Scientist: The surface to cover belongs to a bacterial SH3 domain-containing protein. It is mostly strand, with loops at its edges, and it mixes greasy side chains with polar ones.

Target sequence: MALLRVSGFHNIAAQPQREEELILNTAHIMLAYPDIQSPSRGTLVQLVHGDQILIAMKFDEFWTLVQRET

Starting nanobody: DVQLVESGGGSVQAGGSLRLSCAASGKISSIYSMGWFRQAPGKEREGVAAGPSSGGRTYYADSVKGRFTVSLDNAENTVYLQMNSLKPEDTALYYCAALVVREDSDGDYYLFQYWGQGTQVTVSS

Backbone model:
Amino acid sequence: MALLRVSGFHNIAAQPQREEELILNTAHIMLAYPDIQSPSRGTLVQLVHGDQILIAMKFDEFWTLVQRET
Amino acid sequence: DVQLVESGGGSVQAGGSLRLSCAASGKISSIYSMGWFRQAPGKEREGVAAGPSSGGRTYYADSVKGRFTVSLDNAENTVYLQMNSLKPEDTALYYCAALVVREDSDGDYYLFQYWGQGTQVTVSS
Repeated sequence: MALLRVSGFHNIAAQPQREEELILNTAHIMLAYPDIQSPSRGTLVQLVHGDQILIAMKFDEFWTLVQRET
Repeated sequence: DVQLVESGGGSVQAGGSLRLSCAASGKISSIYSMGWFRQAPGKEREGVAAGPSSGGRTYYADSVKGRFTVSLDNAENTVYLQMNSLKPEDTALYYCAALVVREDSDGDYYLFQYWGQGTQVTVSS
């Protein structure tokens, strides 16, 4: 378990989005994927409680960070 | 516009097995992933298993690894959860969930999540 400071978006359908700093508990990560819209710049993260966030970091970089800190 | 129908829940003694199914129907053009969540009385909902996604990735909660297997039949838009070596701690309402990709008028993609009604799994010692 680690707490990561990341930049990203709460990705809730049909809501305005603003980039913000988020604290992500790595134990809450269910699955992560390259962002469909911008795979070179973003990662979609599915959380274990059912929410999703969009991380402003490409997938390989994000996954390396997660693995390094856990 | 998308409906999820779970089946396969029930009561079983510890050590037993159950197989849950969830069929997605309706206006299905794109399903990003499907999976299973559960919620026991007095506890928060937790992810149990999901996938495989379009990238082949699969998730299992640590408490179910080695005992549960998730699988997807893409032709039938149906996700399964094979639950083996069941424990009383697995007692919960099990929900099917689907993540659907939607495109807006500007070509941006968003995720939208659908939930089933839930199917009860009860494991007695």

What does that surface offer a binder?

Colleague: Its greasy part includes the target's Met30, Leu31, Tyr33, Ile36, Leu44 and Val48. Around them sit polar groups, among them Gln37, Gln46, His49 and Gln52, and one acidic residue to remember, Asp35. Numbers simply count along each chain, so the nanobody's don't follow an antibody scheme. Everything said here about binding comes from computed structures, not from measurements.

Scientist: Round 1 makes two substitutions in the first binding loop, CDR1: Tyr32Arg and Ser33Asp. The starting design has no dependable modelled pose, so neither old residue has contacts to list. Does the variant still hold onto the target as well as before?

Colleague: No, it is predicted to hold on less well, so the start remains the template. The new pose is no more dependable, and the contacts can't explain the drop.

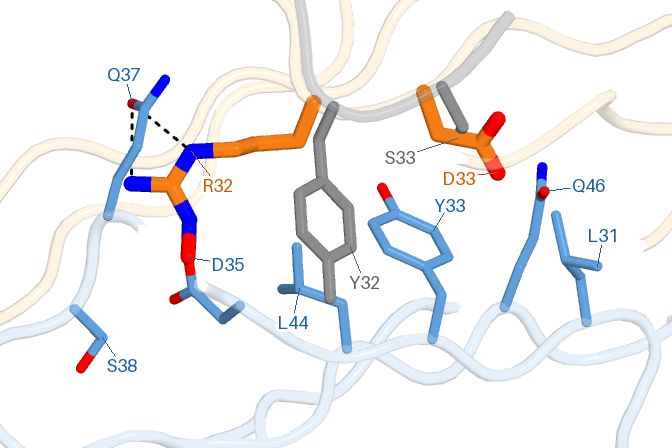
Close-up of Tyr32Arg and Ser33Asp, with the old binder laid onto the new pose: old side chains gray, new ones orange, and target residues including Tyr33, Asp35 and Gln46 blue. The close-ups each come from a single predicted structure, whose polar contacts are dashed; some don't hold up in repeat predictions, and the text doesn't count them.

Scientist: Round 2 moves to the long CDR3 loop, with Tyr109Leu and Leu111Arg. Again there are no reliable starting contacts. In which direction does affinity shift?

Colleague: Upward; the predicted affinity rises, and both substitutions enter the template. Leu109 now rests against the target's Ile36, and its backbone hydrogen-bonds to Gln37. Arg111 lies against Ile12 and Leu44, hydrogen-bonds to Gln37 and forms a salt bridge with Asp35. That pairing of opposite charges probably helps, though the two changes came together.

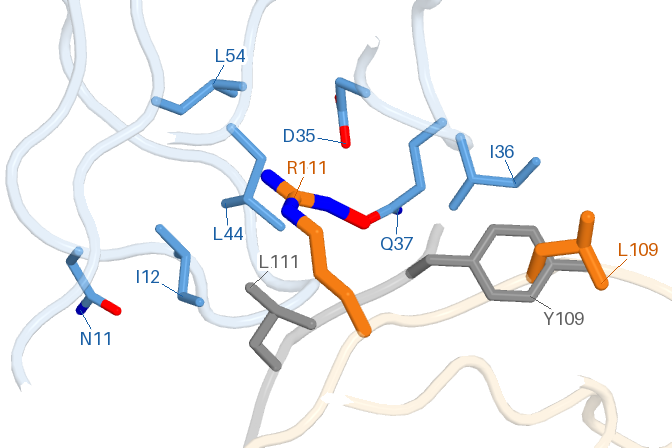
Close-up of Tyr109Leu and Leu111Arg near the target's Ile12, Asp35, Ile36, Gln37 and Leu44.

Scientist: Round 3 combines Tyr32Arg, Ser33Asp and Leu99Met. In the template, Tyr32 lies against the target's Tyr33, Ile36 and Leu44 and hydrogen-bonds to the backbone of Ile36. Ser33 hydrogen-bonds to Tyr33, and Leu99 in CDR3 touches Tyr33, Leu44 and Gln52. Is binding lost?

Colleague: Yes, predicted binding declines sharply, and the template stands. The model no longer settles on a trustworthy pose, so there are no new contacts to show which of the three is to blame.

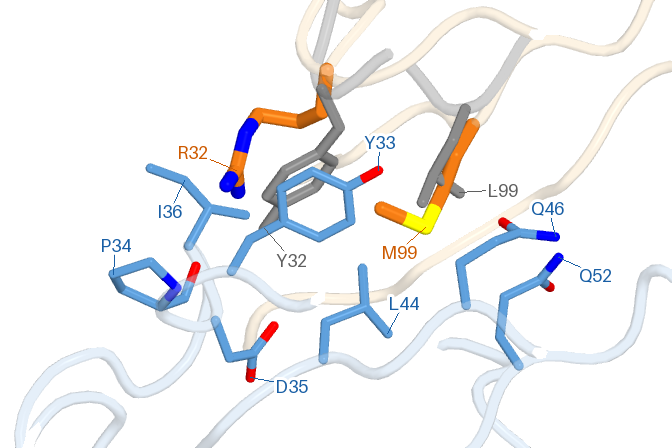
Close-up of Tyr32Arg and Leu99Met, the variant laid onto the earlier design's pose, with the target's Tyr33, Ile36, Leu44 and Gln52.

Scientist: Round 4 tries Tyr32Val with Gln113Tyr. Tyr32 has the contacts just described. Gln113, at the far end of CDR3, hydrogen-bonds to the target's Gln46 and Gln52 and to the backbone of Gly50. Does this variant hold on as well as the template?

Colleague: No, it is expected to hold on far less well, and the template is unchanged. The pose dissolves here too. One likely cost is that valine has no polar group to replace tyrosine's hydrogen bond.

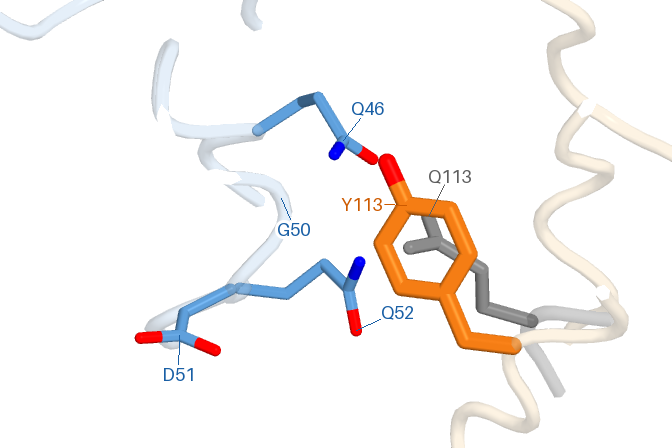
Close-up of Gln113Tyr, the variant laid onto the earlier design's pose, with the target's Gln46, Gly50, Asp51 and Gln52.

Scientist: Round 5 puts in two tyrosines, Ser53Tyr in CDR2 and Leu99Tyr in CDR3. Ser53 has no lasting contact with the target, while Leu99 touches Tyr33, Leu44 and Gln52. Which way does affinity go?

Colleague: Downward, and by a lot, in the predictions; neither tyrosine is kept. No reliable pose survives. Tyrosine is much bulkier than leucine and may be hard to seat at 99, but Ser53Tyr could share the blame.

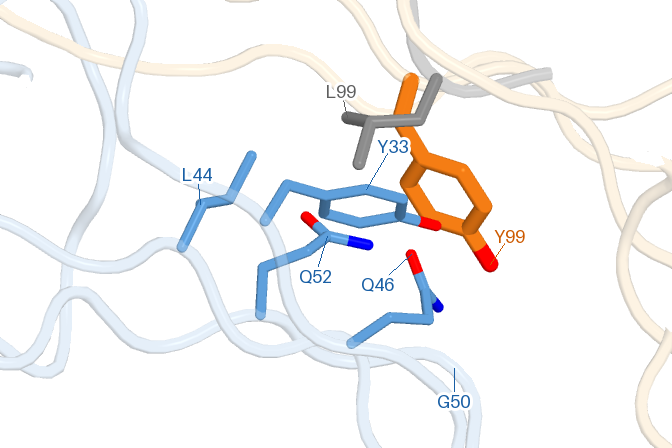
Close-up of Leu99Tyr, the variant laid onto the earlier design's pose, with the target's Tyr33, Leu44, Gln46 and Gln52.

Scientist: Round 6 places leucine at two contact positions, Tyr32Leu and Arg111Leu. Tyr32 reaches Tyr33, Ile36 and Leu44, and Arg111 holds the salt bridge with Asp35. Is binding lost?

Colleague: Yes, computed binding declines plainly, and the template keeps Tyr32 and Arg111. Leu32 touches only the target's Tyr33, and Leu111 rests on Ile36 and Leu44. Gln113 also loses its hydrogen bond to Gln46. Uncharged leucine can't pair with Asp35, which probably contributes.

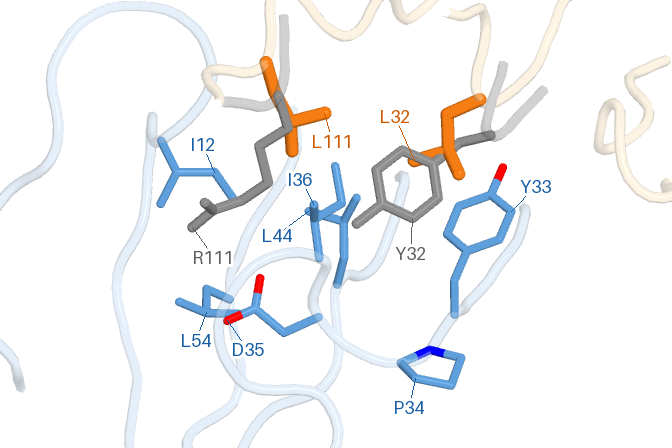
Close-up of Tyr32Leu and Arg111Leu beside the target's Tyr33, Asp35, Ile36 and Leu44.

Scientist: Round 7 pairs Ala50Pro with Leu99Asn. Ala50, in CDR2, only grazes the target's Met30 and Leu31. Leu99 has its usual contacts with Tyr33, Leu44 and Gln52. Does the variant hold on as well?

Colleague: No, far less well by prediction, so both old residues stay. The pose is lost again. Asparagine is a polar swap for a greasy side chain that sat against Leu44, a plausible part of the problem, but Ala50Pro can't be cleared.

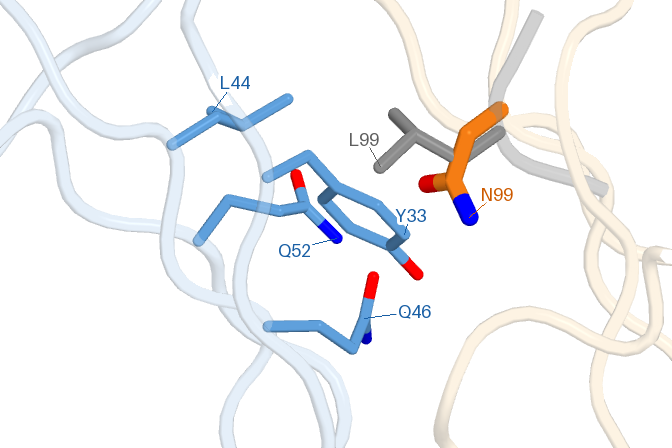
Close-up of Leu99Asn, the variant laid onto the earlier design's pose, with the target's Tyr33, Leu44, Gln46 and Gln52.

Scientist: Round 8 introduces two acids, Ser33Asp in CDR1 and Pro52Asp in CDR2. Ser33 hydrogen-bonds to the target's Tyr33, and Pro52 has no steady contact. Which direction does affinity take?

Colleague: Upward, and by a large margin in the predictions. Asp33 and Asp52 join the template. Asp33 lies against Leu31 and Tyr33 and hydrogen-bonds to both Tyr33 and Gln46, while Asp52 rests on Tyr33. Nearby, Tyr32 gains a backbone hydrogen bond to Tyr33 and a side-chain one to the backbone of Pro34. Aspartate is larger and more polar than serine, which may explain the added bond to Gln46. How the gain divides between the two acids is unknown.

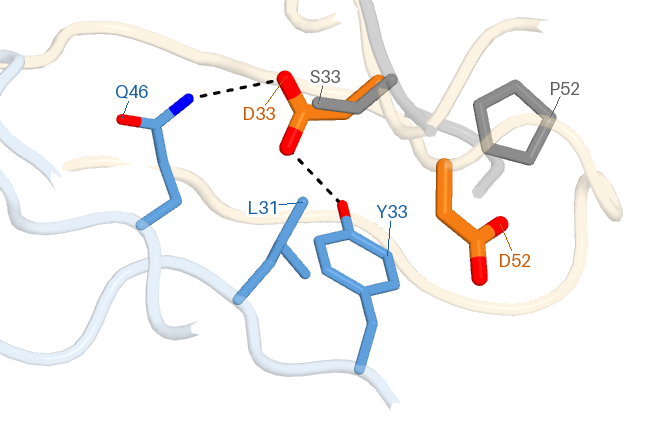
Close-up of Ser33Asp and Pro52Asp with the target's Leu31, Tyr33 and Gln46.

Scientist: Round 9 makes Ser29Leu and Tyr32Arg, both in CDR1. Ser29 has no steady contact. Tyr32 touches the target's Tyr33, Ile36 and Leu44 and hydrogen-bonds to the backbones of Pro34 and Ile36. Is binding lost?

Colleague: No, it's preserved in the predictions, at about the same level. With no gain, the template keeps Ser29 and Tyr32. Leu29 still finds no lasting contact. Arg32 stays on Tyr33, bonds to the backbone of Pro34 and forms a salt bridge with Asp35. That charge pairing may make up for the lost contacts with Ile36 and Leu44.

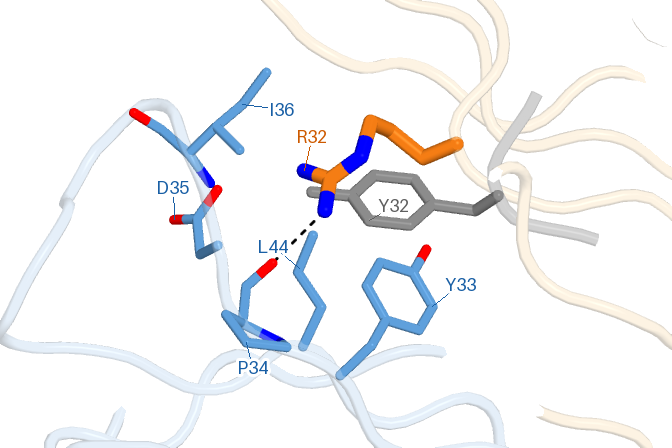
Close-up of Tyr32Arg with the target's Tyr33, Pro34, Asp35, Ile36 and Leu44.

Scientist: Round 10 tests Asp33Asn and Gly51Leu. Asp33 touches Leu31 and Tyr33 and bonds to Tyr33 and Gln46; Gly51, in CDR2, merely brushes Leu31. Does the variant hold on as well as the template?

Colleague: No, it is predicted to hold on far less well, and neither substitution is kept. Asn33 still bonds to the target's Tyr33 but swaps Gln46 for Gln52, and Leu51 makes no more of Leu31 than glycine did. Tyr32 loses its hydrogen bonds to Tyr33, Pro34 and Ile36. Asparagine is similar in size to aspartate but uncharged, so the charge may matter, though Gly51Leu clouds the reading.

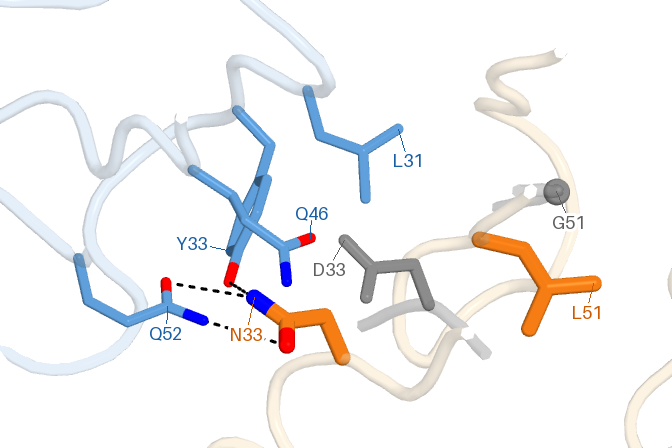
Close-up of Asp33Asn and Gly51Leu with the target's Leu31, Tyr33, Gln46 and Gln52.

Scientist: Round 11 brings in two rings, Asp52Phe and Gln113His. Asp52 rests on Tyr33. Gln113 hydrogen-bonds to Gln46, Gln52 and the backbone of Gly50. Which way does affinity shift?

Colleague: Downward, by a large predicted margin; the template still has Asp52 and Gln113. Phe52 stays on the target's Tyr33, but His113 keeps only a contact with Gln52 and none of the hydrogen bonds. Losing those polar links is the likelier cost, as far as the contacts can tell.

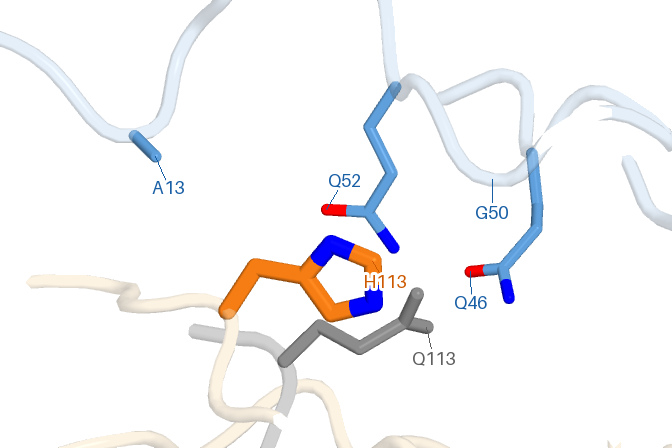
Close-up of Gln113His with the target's Ala13, Gln46, Gly50 and Gln52.

Scientist: Round 12 joins Tyr32Arg, Leu99Met and Phe112Ile. Tyr32 has its contacts with Tyr33, Ile36 and Leu44 and its hydrogen bonds along that strand edge. Leu99 touches Leu44 and Gln52, and Phe112 has no steady contact. Is binding lost?

Colleague: No, it's gained, by a plain step in the predictions, and all three enter the template. The contacts don't explain why. Arg32 touches only the target's Tyr33, Met99 meets the same residues as leucine did, and Ile112 has no lasting contact. Elsewhere, bonds are both won and lost. Round 3 also combined Arg32, Asp33 and Met99 and fared badly, but it lacked Asp52 and Ile112, so context seems to matter.

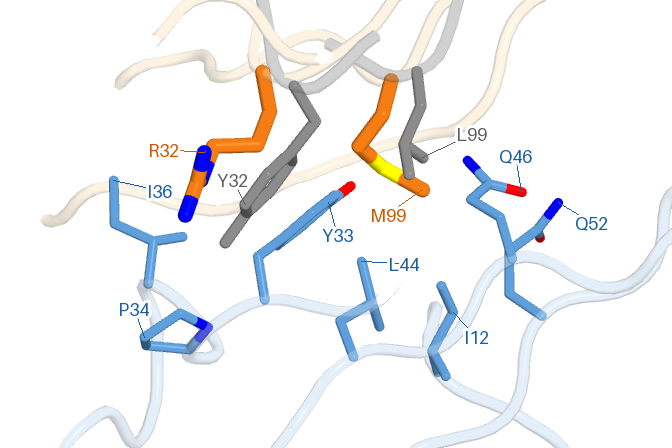
Close-up of Tyr32Arg and Leu99Met with the target's Tyr33, Ile36, Leu44, Gln46 and Gln52.

Scientist: Round 13 makes Tyr59Leu and Met99Leu. Tyr59, in CDR2, lies against the target's Met30 and Val48, and Met99 against Leu44 and Gln52. Does the variant hold on as well?

Colleague: No, far less well in the model, and the template keeps Tyr59 and Met99. No trustworthy pose remains. Leucine at 99 served earlier templates, so losing tyrosine's larger, aromatic side chain at 59 is a suspect, not a proven cause.

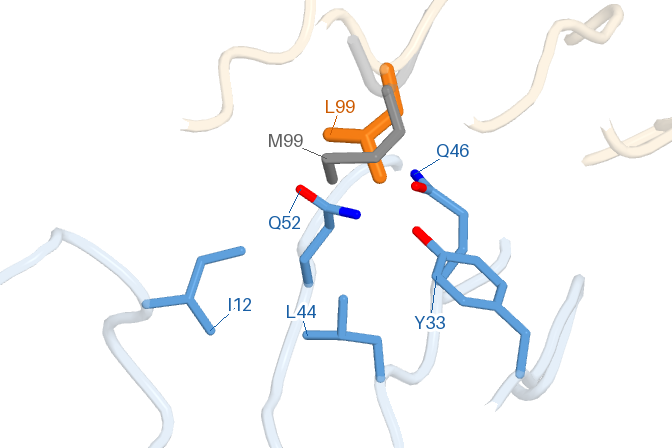
Close-up of Met99Leu with the target's Ile12, Tyr33, Leu44, Gln46 and Gln52.

Scientist: Round 14 stays in CDR2 with Ala50Leu and Tyr59Val. Ala50 touches Leu31; Tyr59 covers Met30 and Val48. Which direction does affinity go?

Colleague: Downward, and steeply, by prediction, so both are dropped. The pose falls apart. Leucine is bulkier than alanine and valine much smaller than tyrosine, so either size change could hurt.

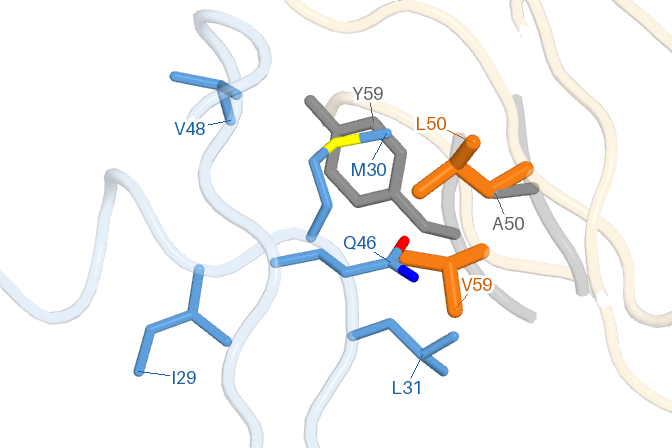
Close-up of Ala50Leu and Tyr59Val with the target's Met30, Leu31, Gln46 and Val48.

Scientist: Round 15 tries Asp33Met and Tyr110Lys. Asp33 touches Leu31, Tyr33 and Gln46 and hydrogen-bonds to the latter two. Tyr110, in CDR3, just grazes Gln37. Is binding lost?

Colleague: Yes, predicted binding declines heavily, and Asp33 and Tyr110 stay. Met33 touches the same three target residues but makes no hydrogen bonds, and Lys110 grazes Gln37 as tyrosine did. Methionine's lack of charge and polarity is the likeliest reason, without excluding the lysine.

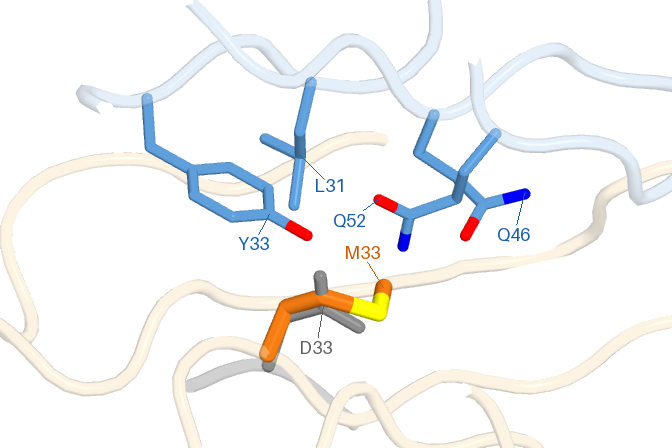
Close-up of Asp33Met with the target's Leu31, Tyr33, Gln46 and Gln52.

Scientist: Round 16 makes Arg32Trp and Asp52Gln. Arg32 lies on Tyr33, and Asp52 only lightly touches Leu31 and Tyr33. Does the variant hold on as well as the template?

Colleague: No, it is expected to hold on less well, a plain drop, and the template is unchanged. Yet Trp32 reaches both Tyr33 and Ile36, and Gln52 sits more firmly on Leu31 and Tyr33. Arg111 loses its backbone hydrogen bond to Gln37, but the contacts as a whole don't account for the result.

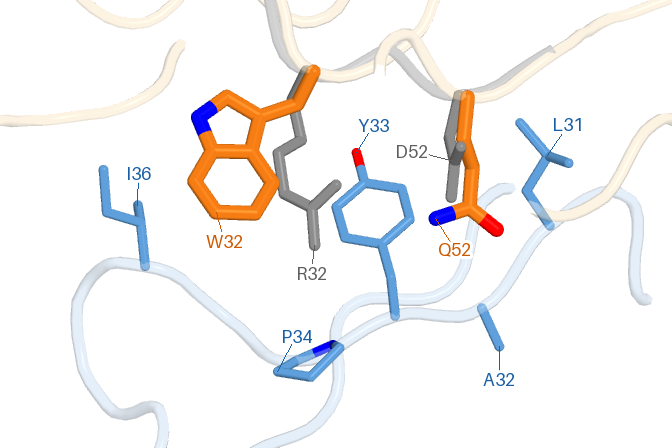
Close-up of Arg32Trp and Asp52Gln with the target's Leu31, Tyr33, Pro34 and Ile36.

Scientist: Round 17 tries Arg32Leu and Asp33Arg, next to each other in CDR1. Arg32 rests on Tyr33, and Asp33 has its bonds to Tyr33 and Gln46. Which way does affinity shift?

Colleague: Downward, by a large predicted margin, and neither is adopted. No dependable pose is left. Arg33 reverses the charge at a position where aspartate was well placed, a likely cost, though Leu32 arrived with it.

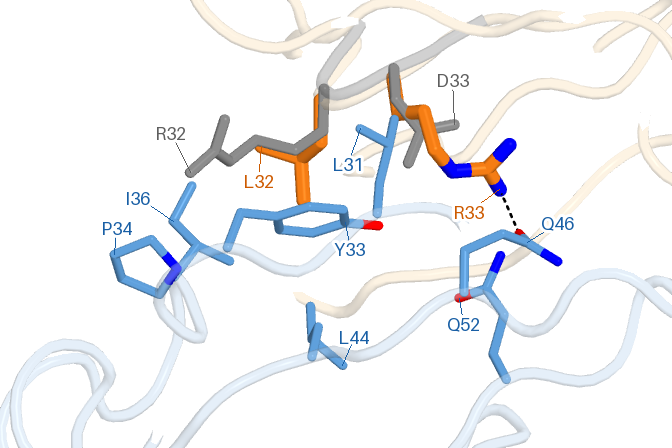
Close-up of Arg32Leu and Asp33Arg with the target's Leu31, Tyr33, Leu44 and Gln46.

Scientist: Which design stands at the end, then?

Colleague: The template from round 12, predicted to be far better than the start. It carries Arg32, Asp33, Asp52, Met99, Leu109, Arg111 and Ile112.

Final sequence: DVQLVESGGGSVQAGGSLRLSCAASGKISSIRDMGWFRQAPGKEREGVAAGDSSGGRTYYADSVKGRFTVSLDNAENTVYLQMNSLKPEDTALYYCAAMVVREDSDGDLYRIQYWGQGTQVTVSS

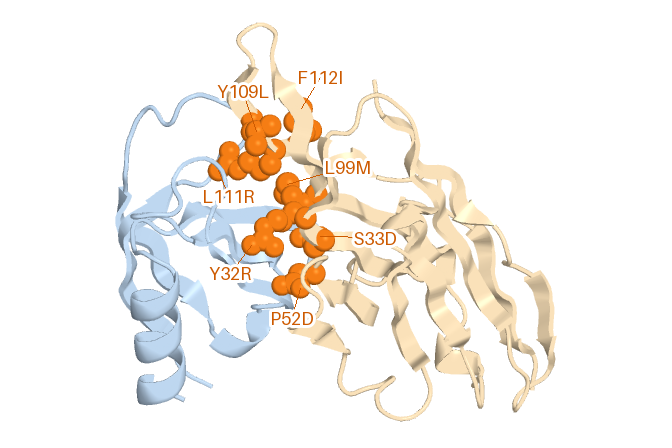
The whole final complex, with the target pale blue, the binder pale orange and the side chains that differ from the start shown as orange spheres.

Scientist: What does this target want from a binder?

Colleague: The predictions favor an acid at 33, bonded to the target's Tyr33 and Gln46. Asparagine, methionine and arginine there all came with large drops, each alongside another change. The acid isn't enough alone: it also appeared in rounds 1 and 3, which fared poorly, and paid off only when Asp52 arrived with it. Position 52 itself seems to prefer aspartate to phenylalanine or glutamine.

At 111, they favor a positive charge facing Asp35, with leucine the poorer choice in round 6. At 113, glutamine suits the polar patch of Gln46 and Gln52 better than tyrosine or histidine. At 99, a flexible, greasy side chain fits beside Leu44: leucine and methionine both worked in some settings, while tyrosine and asparagine went with heavy losses. At 59, keep the tyrosine over Met30 and Val48, and at 50 keep the small alanine by Leu31.

Position 32 depends on its surroundings. Tyrosine and arginine can both serve, while valine, leucine and tryptophan sat only in weaker variants. The nanobody's framework helps too, with Phe37 against Met30, His49 and Gly50. So avoid greasy or reversed charges at 33, bulk at 50 and shrinkage at 59. Since every round changed at least two residues, each of these lessons is a lead to test singly, not a settled rule.